Designing a minibinder against a sigma-70 family sigma factor

The starting design was a helical minibinder of 81 residues that laid its second and third helices against a largely helical target, a sigma-70 family RNA polymerase sigma factor from Oscillospiraceae (possibly just one domain of it). All structures and outcomes here were computed, and no binding was measured in the laboratory.

Target sequence: MNITRERVDSLLKGYRKERPTLTVLLEQELSKEMPSRSTAETLDKELSLYSALVESVMKLNSHDRPVVLFHYFSEEHISISDTAAHFDIDPSTVCRILARAKKSLALIMNRNEGT

Starting binder sequence: DYREELRELAEEFEESKKSGDPYEVAGIYFKQFRRTQRILRALLPAFADDDDDDDSEEIARLIRYALRLLAEIMEEIIEVL

Predicted starting complex, target first:
């Protein structure tokens, strides 16, 4: 699969939104005595996707990784402005870091696809 | 025996949570995740949700166990971040 910067952007933006849904679906499935096969396959695919994304984030350089983690992987929504304030940098610098990071993640994820 | 493999993975995971460097441990967690996932993917084709025999019930329990373990490993990876 060819991972594009746009695909990475969608995955990052969707992570916070999809994480509560995955938790609910998992809790519902674990409360049953018999899992649904289709639900188990869906959970496997979603967990695999986010595992690959997070693994790639861990491979980012030491300057970009903290910004990506704070902006996208915090439990609550964190704006560009709040991210900039947290790191004591301009909001435009945050935007450039995130854009560069998405490009890097696409490259990293494409390399990892072969495993 | 998949039950034994999953038990060993769960024990390995709990042991890893006690050890040191977060980034070093994260690599170990990703390996444990992939191993658990491989077992889940071997179990899924053998599972028939409308079959009520003992083999189907055991496969269902193992699938549930593997999914719980995958989710726990994923949550721990996120905590390391």
């Amino acid at each position: 699969m060819n991972i594009t910067r746009e695909r990475v952007d969608s995955l990052l933006k969707g992570y916070r939104k999809e994480r509560p849904t995955l938790t609910v679906l998992l809790e519902q499935e674990l409360s049953k005595e018999m899992p649904s096969r289709s639900t188990a396959e869906t959970l496997d695919k979603e967990l695999s996707l986010y595992s690959a994304l997070v693994e790639s984030v861990m491979k980012l350089n030491s300057h970009d990784r903290p910004v990506v983690l704070f902006h996208y992987f915090s439990e609550e929504h964190i704006s560009i402005s709040d991210t900039a304030a947290h790191f004591d940098i301009d909001p435009s610098t945050v935007c450039r870091i995130l854009a560069r990071a998405k490009k890097s993640l696409a490259l990293i994820m494409n390399r990892n696809e072969g495993t | 025996d998949y039950r034994e493999e999953l038990r060993e993975l769960a024990e390995e995971f709990e042991e890893s949570k006690k050890s040191g460097d977060p980034y070093e441990v994260a690599g170990i967690y990703f390996k444990q995740f992939r191993r658990t996932q491989r077992i889940l993917r071997a179990l899924l084709p053998a599972f028939a949700d409308d079959d009520d025999d003992d083999d189907s019930e055991e496969i269902a329990r193992l699938i549930r166990y593997a999914l719980r373990l995958l989710a726990e490993i994923m949550e721990e990876i996120i905590e390391v971040l």

The binder's second helix ran along the target from M58 to R37, mixing hydrophobic contacts with salt bridges to target E55 and D44. Its third helix reached from the target loop holding M34 and P35, past target L30 and L26, to target R19. At each step, the binder mutations were made on the best design so far and judged against it.

The first step was Y23R/I78K. Binder Y23 had rested on target M58, and binder I78 on target R19. The pair was predicted to be harmful, and the variant had no reliable placement on the target. A lysine next to R19 may have been repelled, and arginine may have covered the methionine less well than a ring. Both mutations were dropped.

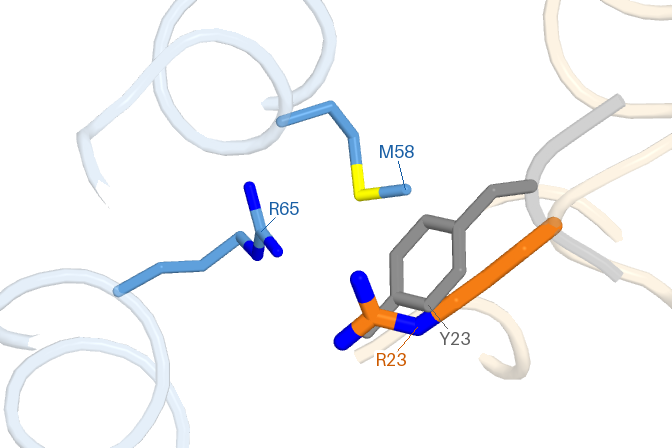
Y23R near target M58 and R65, overlaid on the earlier pose, with the old side chain in gray, the new one in orange and target residues in blue. Here and below, any dashes link polar atoms that lie close in one sampled model; only those that persist from model to model count as bonds in the text.

Next came F33E/L81M. Binder F33 had packed against target L47 and S51, while the terminal L81 touched target V54, M58 and L69. This variant came out behind in the prediction, without a trustworthy pose, and was set aside. Burying a carboxylate against a leucine seemed the likelier cost, although the milder change to methionine could not be cleared.

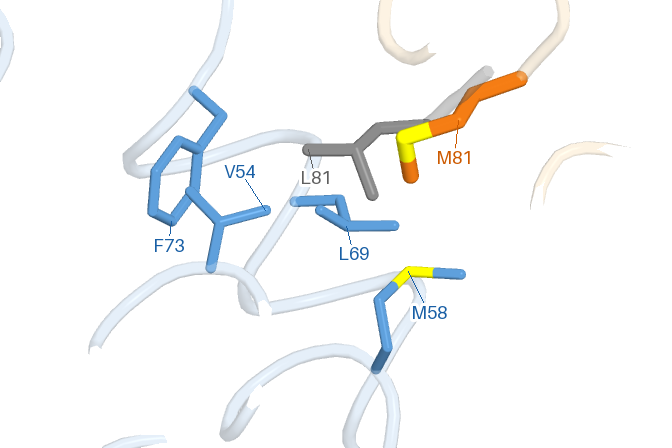
L81M overlaid on the earlier pose, among target V54, M58, L69 and F73.

In F47Y/L67E, binder F47 had leaned on target R37 and hydrogen-bonded to it through the backbone, and binder L67 had contacted target A40 and L43. The mutations were expected to reduce affinity and were not kept. The binding geometry became uncertain, plausibly because glutamate brought a charge into a nonpolar patch.

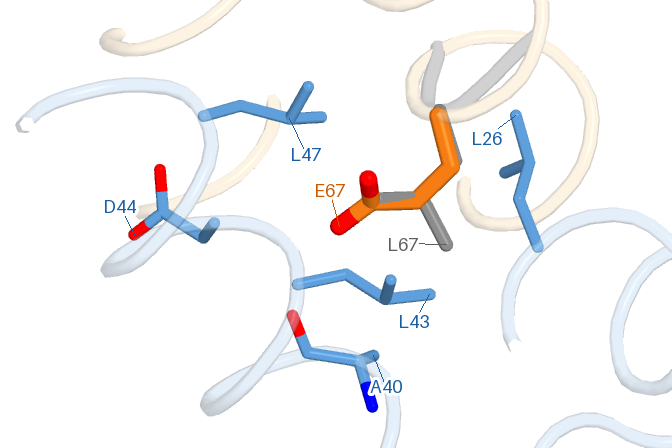
L67E overlaid on the earlier pose, with target L26, A40, L43, D44 and L47.

F30Y/P45K changed binder F30, which lay on target V54 and E55, and binder P45, which only grazed target R37. It came out far behind in the prediction and was discarded. No dependable complex was modelled. The added hydroxyl may have fitted poorly, or replacing the proline may have disturbed the end of the helix near R37.

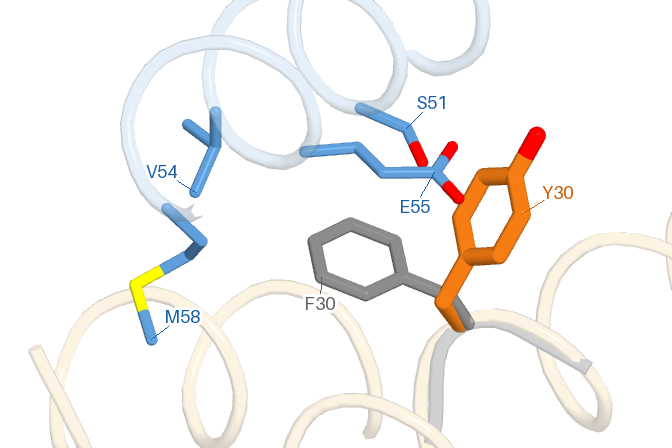
F30Y overlaid on the earlier pose, beside target S51, V54, E55 and M58.

The fifth step, Y23E/F33M, altered the binder's contact with target M58 and its contact with target L47 and S51. It was predicted to be harmful, leaving the pose unresolved and the starting design in place. Both mutations removed an aromatic ring, so a loss of broad packing surface was a reasonable explanation, though neither was tested alone.

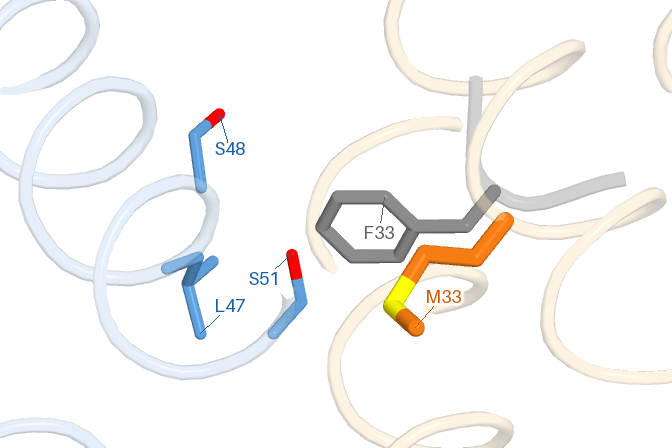
F33M with target L47, S48 and S51.

A48G/R64K combined a binder loop residue that had no consistent target contact with an arginine that lay on target L30 and hydrogen-bonded to the backbone of target E33. The pair was expected to enhance affinity and became the best design so far. Binder K64 kept the L30 contact, added target P35 and bonded to the backbone of target K32, while binder G48 brushed target R37. Lysine may have fitted the target loop more closely, and glycine may have let the binder's own loop relax.

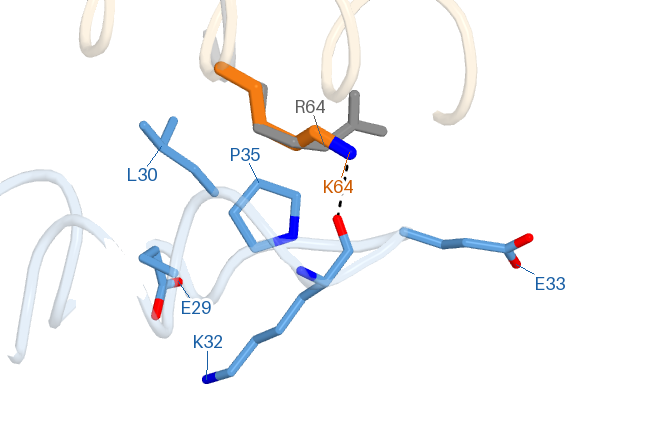
R64K beside target E29, L30, K32, E33 and P35.

I28E/F47A followed. Binder I28 had made no lasting target contact, whereas binder F47 now covered target M34, P35 and R37 and retained its backbone bond to R37. The variant came out ahead in the prediction and was carried forward. Binder E28 stayed off the interface, and A47 touched only R37. Elsewhere, binder I63 reached target P35, binder E75 formed a salt bridge with target R19, and binder I77 took over from M74 on target V54. Removing the large ring may have allowed the third helix to settle differently, but the glutamate could also have contributed.

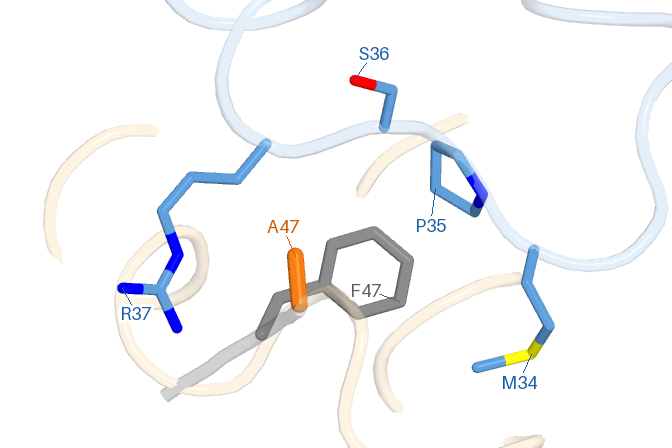
F47A with target M34, P35, S36 and R37.

R34L/K64S replaced two basic binder residues: R34, which formed a salt bridge with target E55, and K64, which contacted target L30, P35 and the K32 backbone. It was expected to reduce affinity sharply and was rejected. The binder no longer had a convincing position. Leucine could not pair with glutamate, and serine was probably too short to reach the loop.

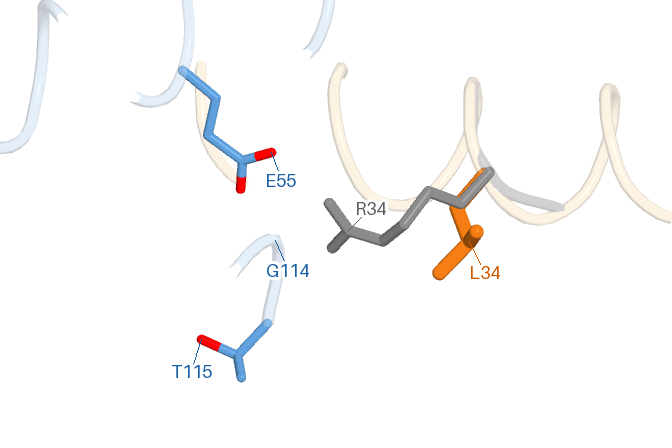
R34L overlaid on the earlier pose, near target E55, G114 and T115.

The ninth step was F30W/I63E. Binder F30 by then spanned target V54, E55 and M58, and binder I63 sat against target P35. These mutations were predicted to be very harmful and were left behind, with no reliable pose to inspect. Tryptophan may have been too bulky for the site, and glutamate was probably a poor partner for the nonpolar proline ring.

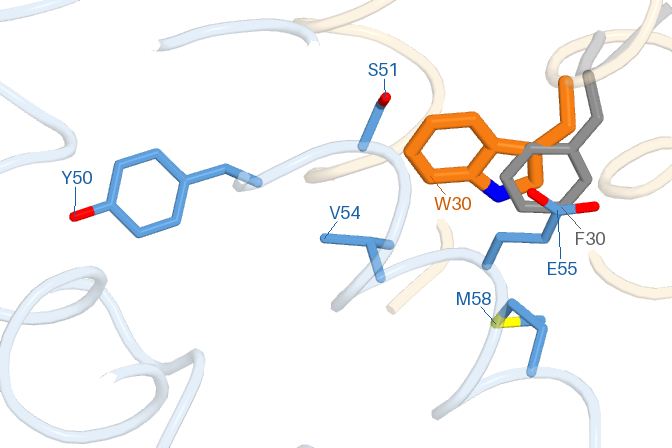
F30W with target Y50, S51, V54, E55 and M58.

For L44I/I78E, the outgoing binder leucine had touched target E41, and the outgoing isoleucine target Y15 and R19. The combination was predicted to be helpful and became the best design so far. Binder I44 spread across target R37, A40 and E41. Binder E78 hydrogen-bonded to Y15 and formed a salt bridge with R19, which binder E75 gave up. Binder L67 and L70 also gained contacts with target L26 and L47, respectively. Charge pairing at position 78 would fit both this result and the earlier one with lysine, although each came with a second mutation.

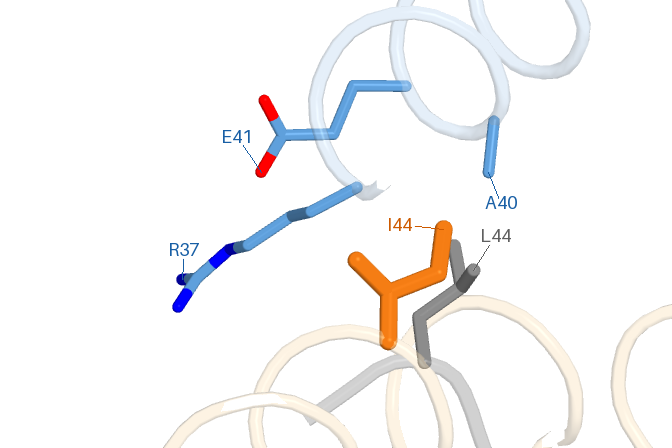
L44I against target R37, A40 and E41.

I63A/L81N involved binder I63, on target P35, and binder L81, which now nestled among target Y15, V54, L69 and F73. The prediction put this variant far behind, and it was dropped. Its placement was unreliable. Alanine presumably fell short of the proline, while asparagine put a polar amide into a hydrophobic pocket.

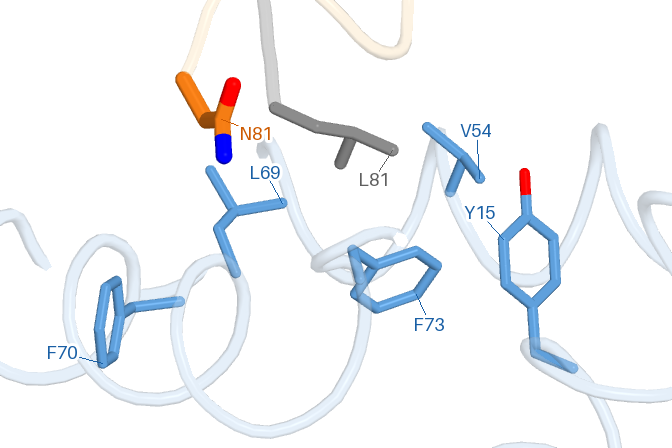
L81N among target Y15, V54, L69, F70 and F73.

In R34Y/I44E, the binder residues replaced were the salt-bridge partner of target E55 and the isoleucine lying across target R37, A40 and E41. A large reduction in affinity was expected, so neither mutation was retained. No credible arrangement emerged. Tyrosine could not supply the positive charge, and the new glutamate may have been repelled by target E41 and D44.

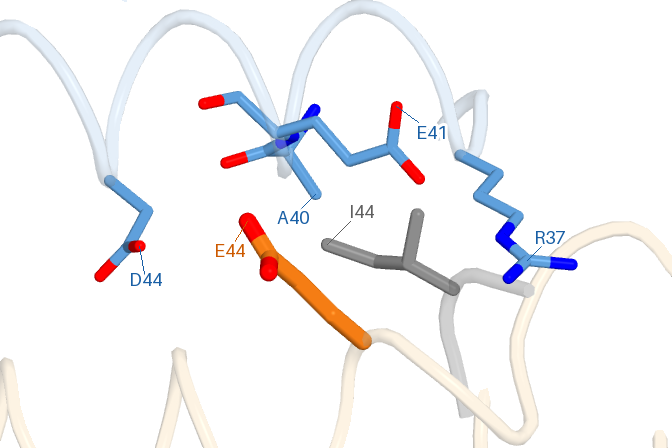
I44E with target R37, A40, E41 and D44.

Q37L/A60L introduced two leucines. Binder Q37 had hydrogen-bonded to target D44 and S48, and binder A60 had touched target M34 and P35. This design came out ahead in the prediction and was adopted. Binder L37 packed on target L47 and S48, and L60 kept the same partners as the alanine. Binder R41 picked up a hydrogen bond to S48, binder F33 reached target Y50, and the backbone of binder I44 bonded to target R37, while some contacts with target S48, S51 and M58 were lost. Greater hydrophobic burial may have outweighed the glutamine's bonds, particularly with R41 now serving S48.

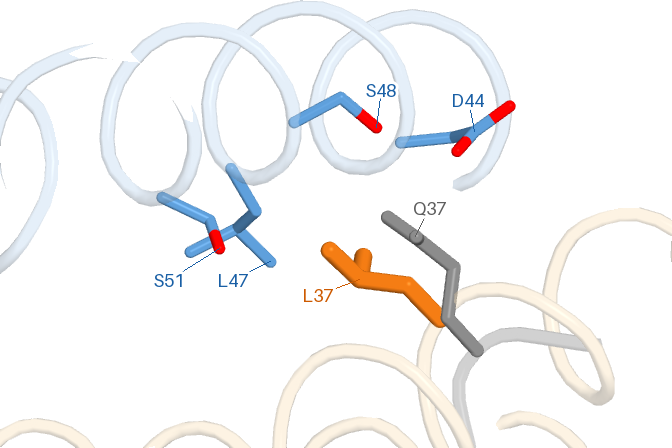
Q37L beside target D44, L47, S48 and S51.

L40A/A47G shortened binder L40, which lay against target D44, and binder A47, which made only a glancing contact with target R37. The pair was predicted to be strongly harmful and was not carried forward. Neither new residue held a steady target contact. Binder I44 lost its bond to R37 and its packing on target E41, and binder R61 left target M34, although binder L60 and L67 gained target E33 and L30, respectively. The loss of the leucine's bulk, or a helix end loosened by glycine, may have unsettled this region.

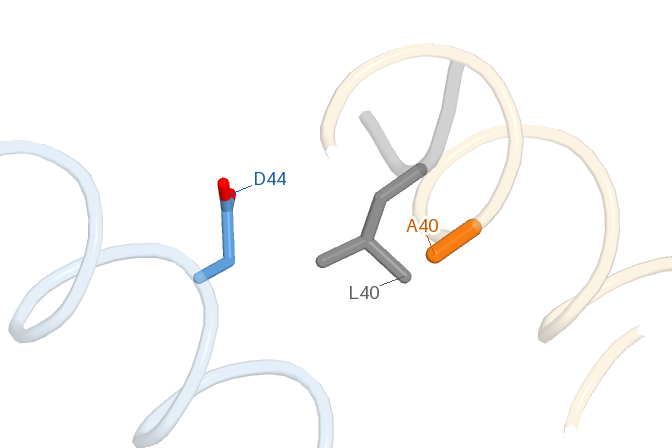
L40A next to target D44.

With A26M/F30L, binder A26 had no steady partner beforehand, and binder F30 covered target V54, E55 and M58. The change was predicted to be harmless but no real gain, so the best design so far stayed. Binder L30 kept the ring's partners and M26 reached target M58, while binder L81 lost target M58 and L69 and binder M74 lost target R19. The gains and losses may have cancelled. Position 30 evidently did not require an aromatic ring, at least with methionine nearby.

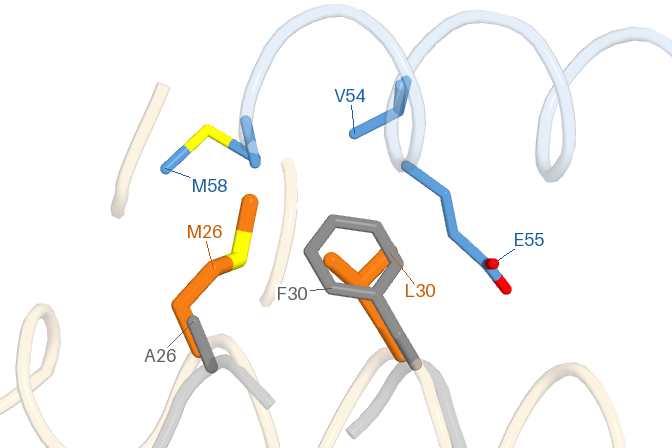
F30L and A26M with target V54, E55 and M58.

F33Y/R34F changed neighboring binder residues, F33 on target L47, Y50 and S51, and R34 in its salt bridge with target E55. The variant came out far behind in the prediction and was discarded. The binder took up a different pose, with Y33 hydrogen-bonding to target R19 and T23, and F34 lying on target Y15, Y50, S51 and V54. As with the other replacements of R34, losing the salt bridge may have removed an anchor for the original orientation.

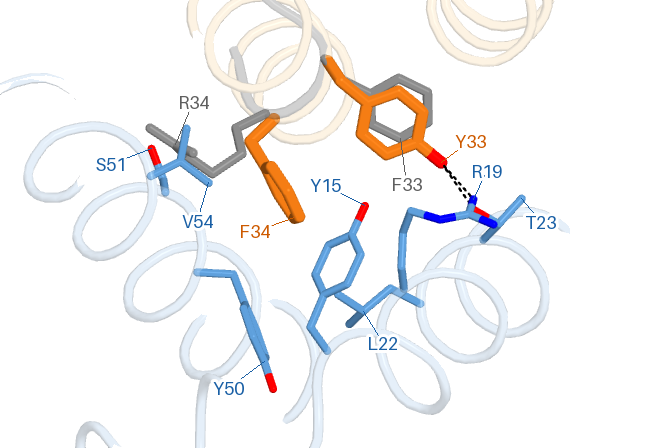
R34F and F33Y, with the earlier binder superposed, near target Y15, R19, L22, T23, Y50, S51 and V54.

The best design overall was the one from the Q37L/A60L step, carrying I28E/Q37L/L44I/F47A/A48G/A60L/R64K/I78E. It came out far ahead of the start in the prediction, and its interface was modelled with confidence.

Final binder sequence: DYREELRELAEEFEESKKSGDPYEVAGEYFKQFRRTLRILRALIPAAGDDDDDDDSEEILRLIKYALRLLAEIMEEIEEVL

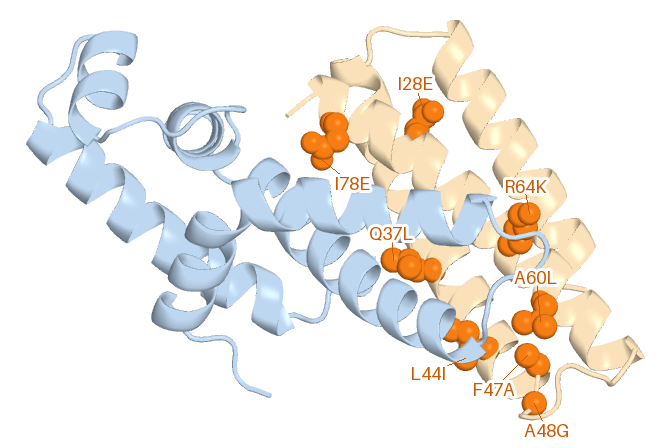
The whole final complex, with the target in pale blue, the binder in pale orange and the side chains that differ from the start as orange spheres.

Because mutations came in pairs, the preferences at single positions remained inferences. The predictions favored a hydrophobic face along the target's L47 to M58 stretch, supplied by binder Y23, F33, L37 and phenylalanine at 30 (or leucine, alongside M26). They also favored binder L81 in the pocket of target V54, M58, L69 and F73, binder L67 on target L26 and L43, and binder L60 and I63 at the target's M34 and P35 loop. Near target R37, the preferred binder combination was L40 and I44 with small A47 and G48.

Around that packing, the predictions favored matched polar partners: binder R34 for target E55, binder R41 for target D44 and S48, binder K64 for the backbone of the target loop, and binder E78 for target R19, Y15 and Y50. They disfavored variants that replaced binder R34, put glutamate at binder 23, 33, 44, 63 or 67, or placed lysine at binder 78. The same went for variants with tyrosine or tryptophan at binder 30, or with smaller or polar replacements for binder L40, I63, K64 and L81.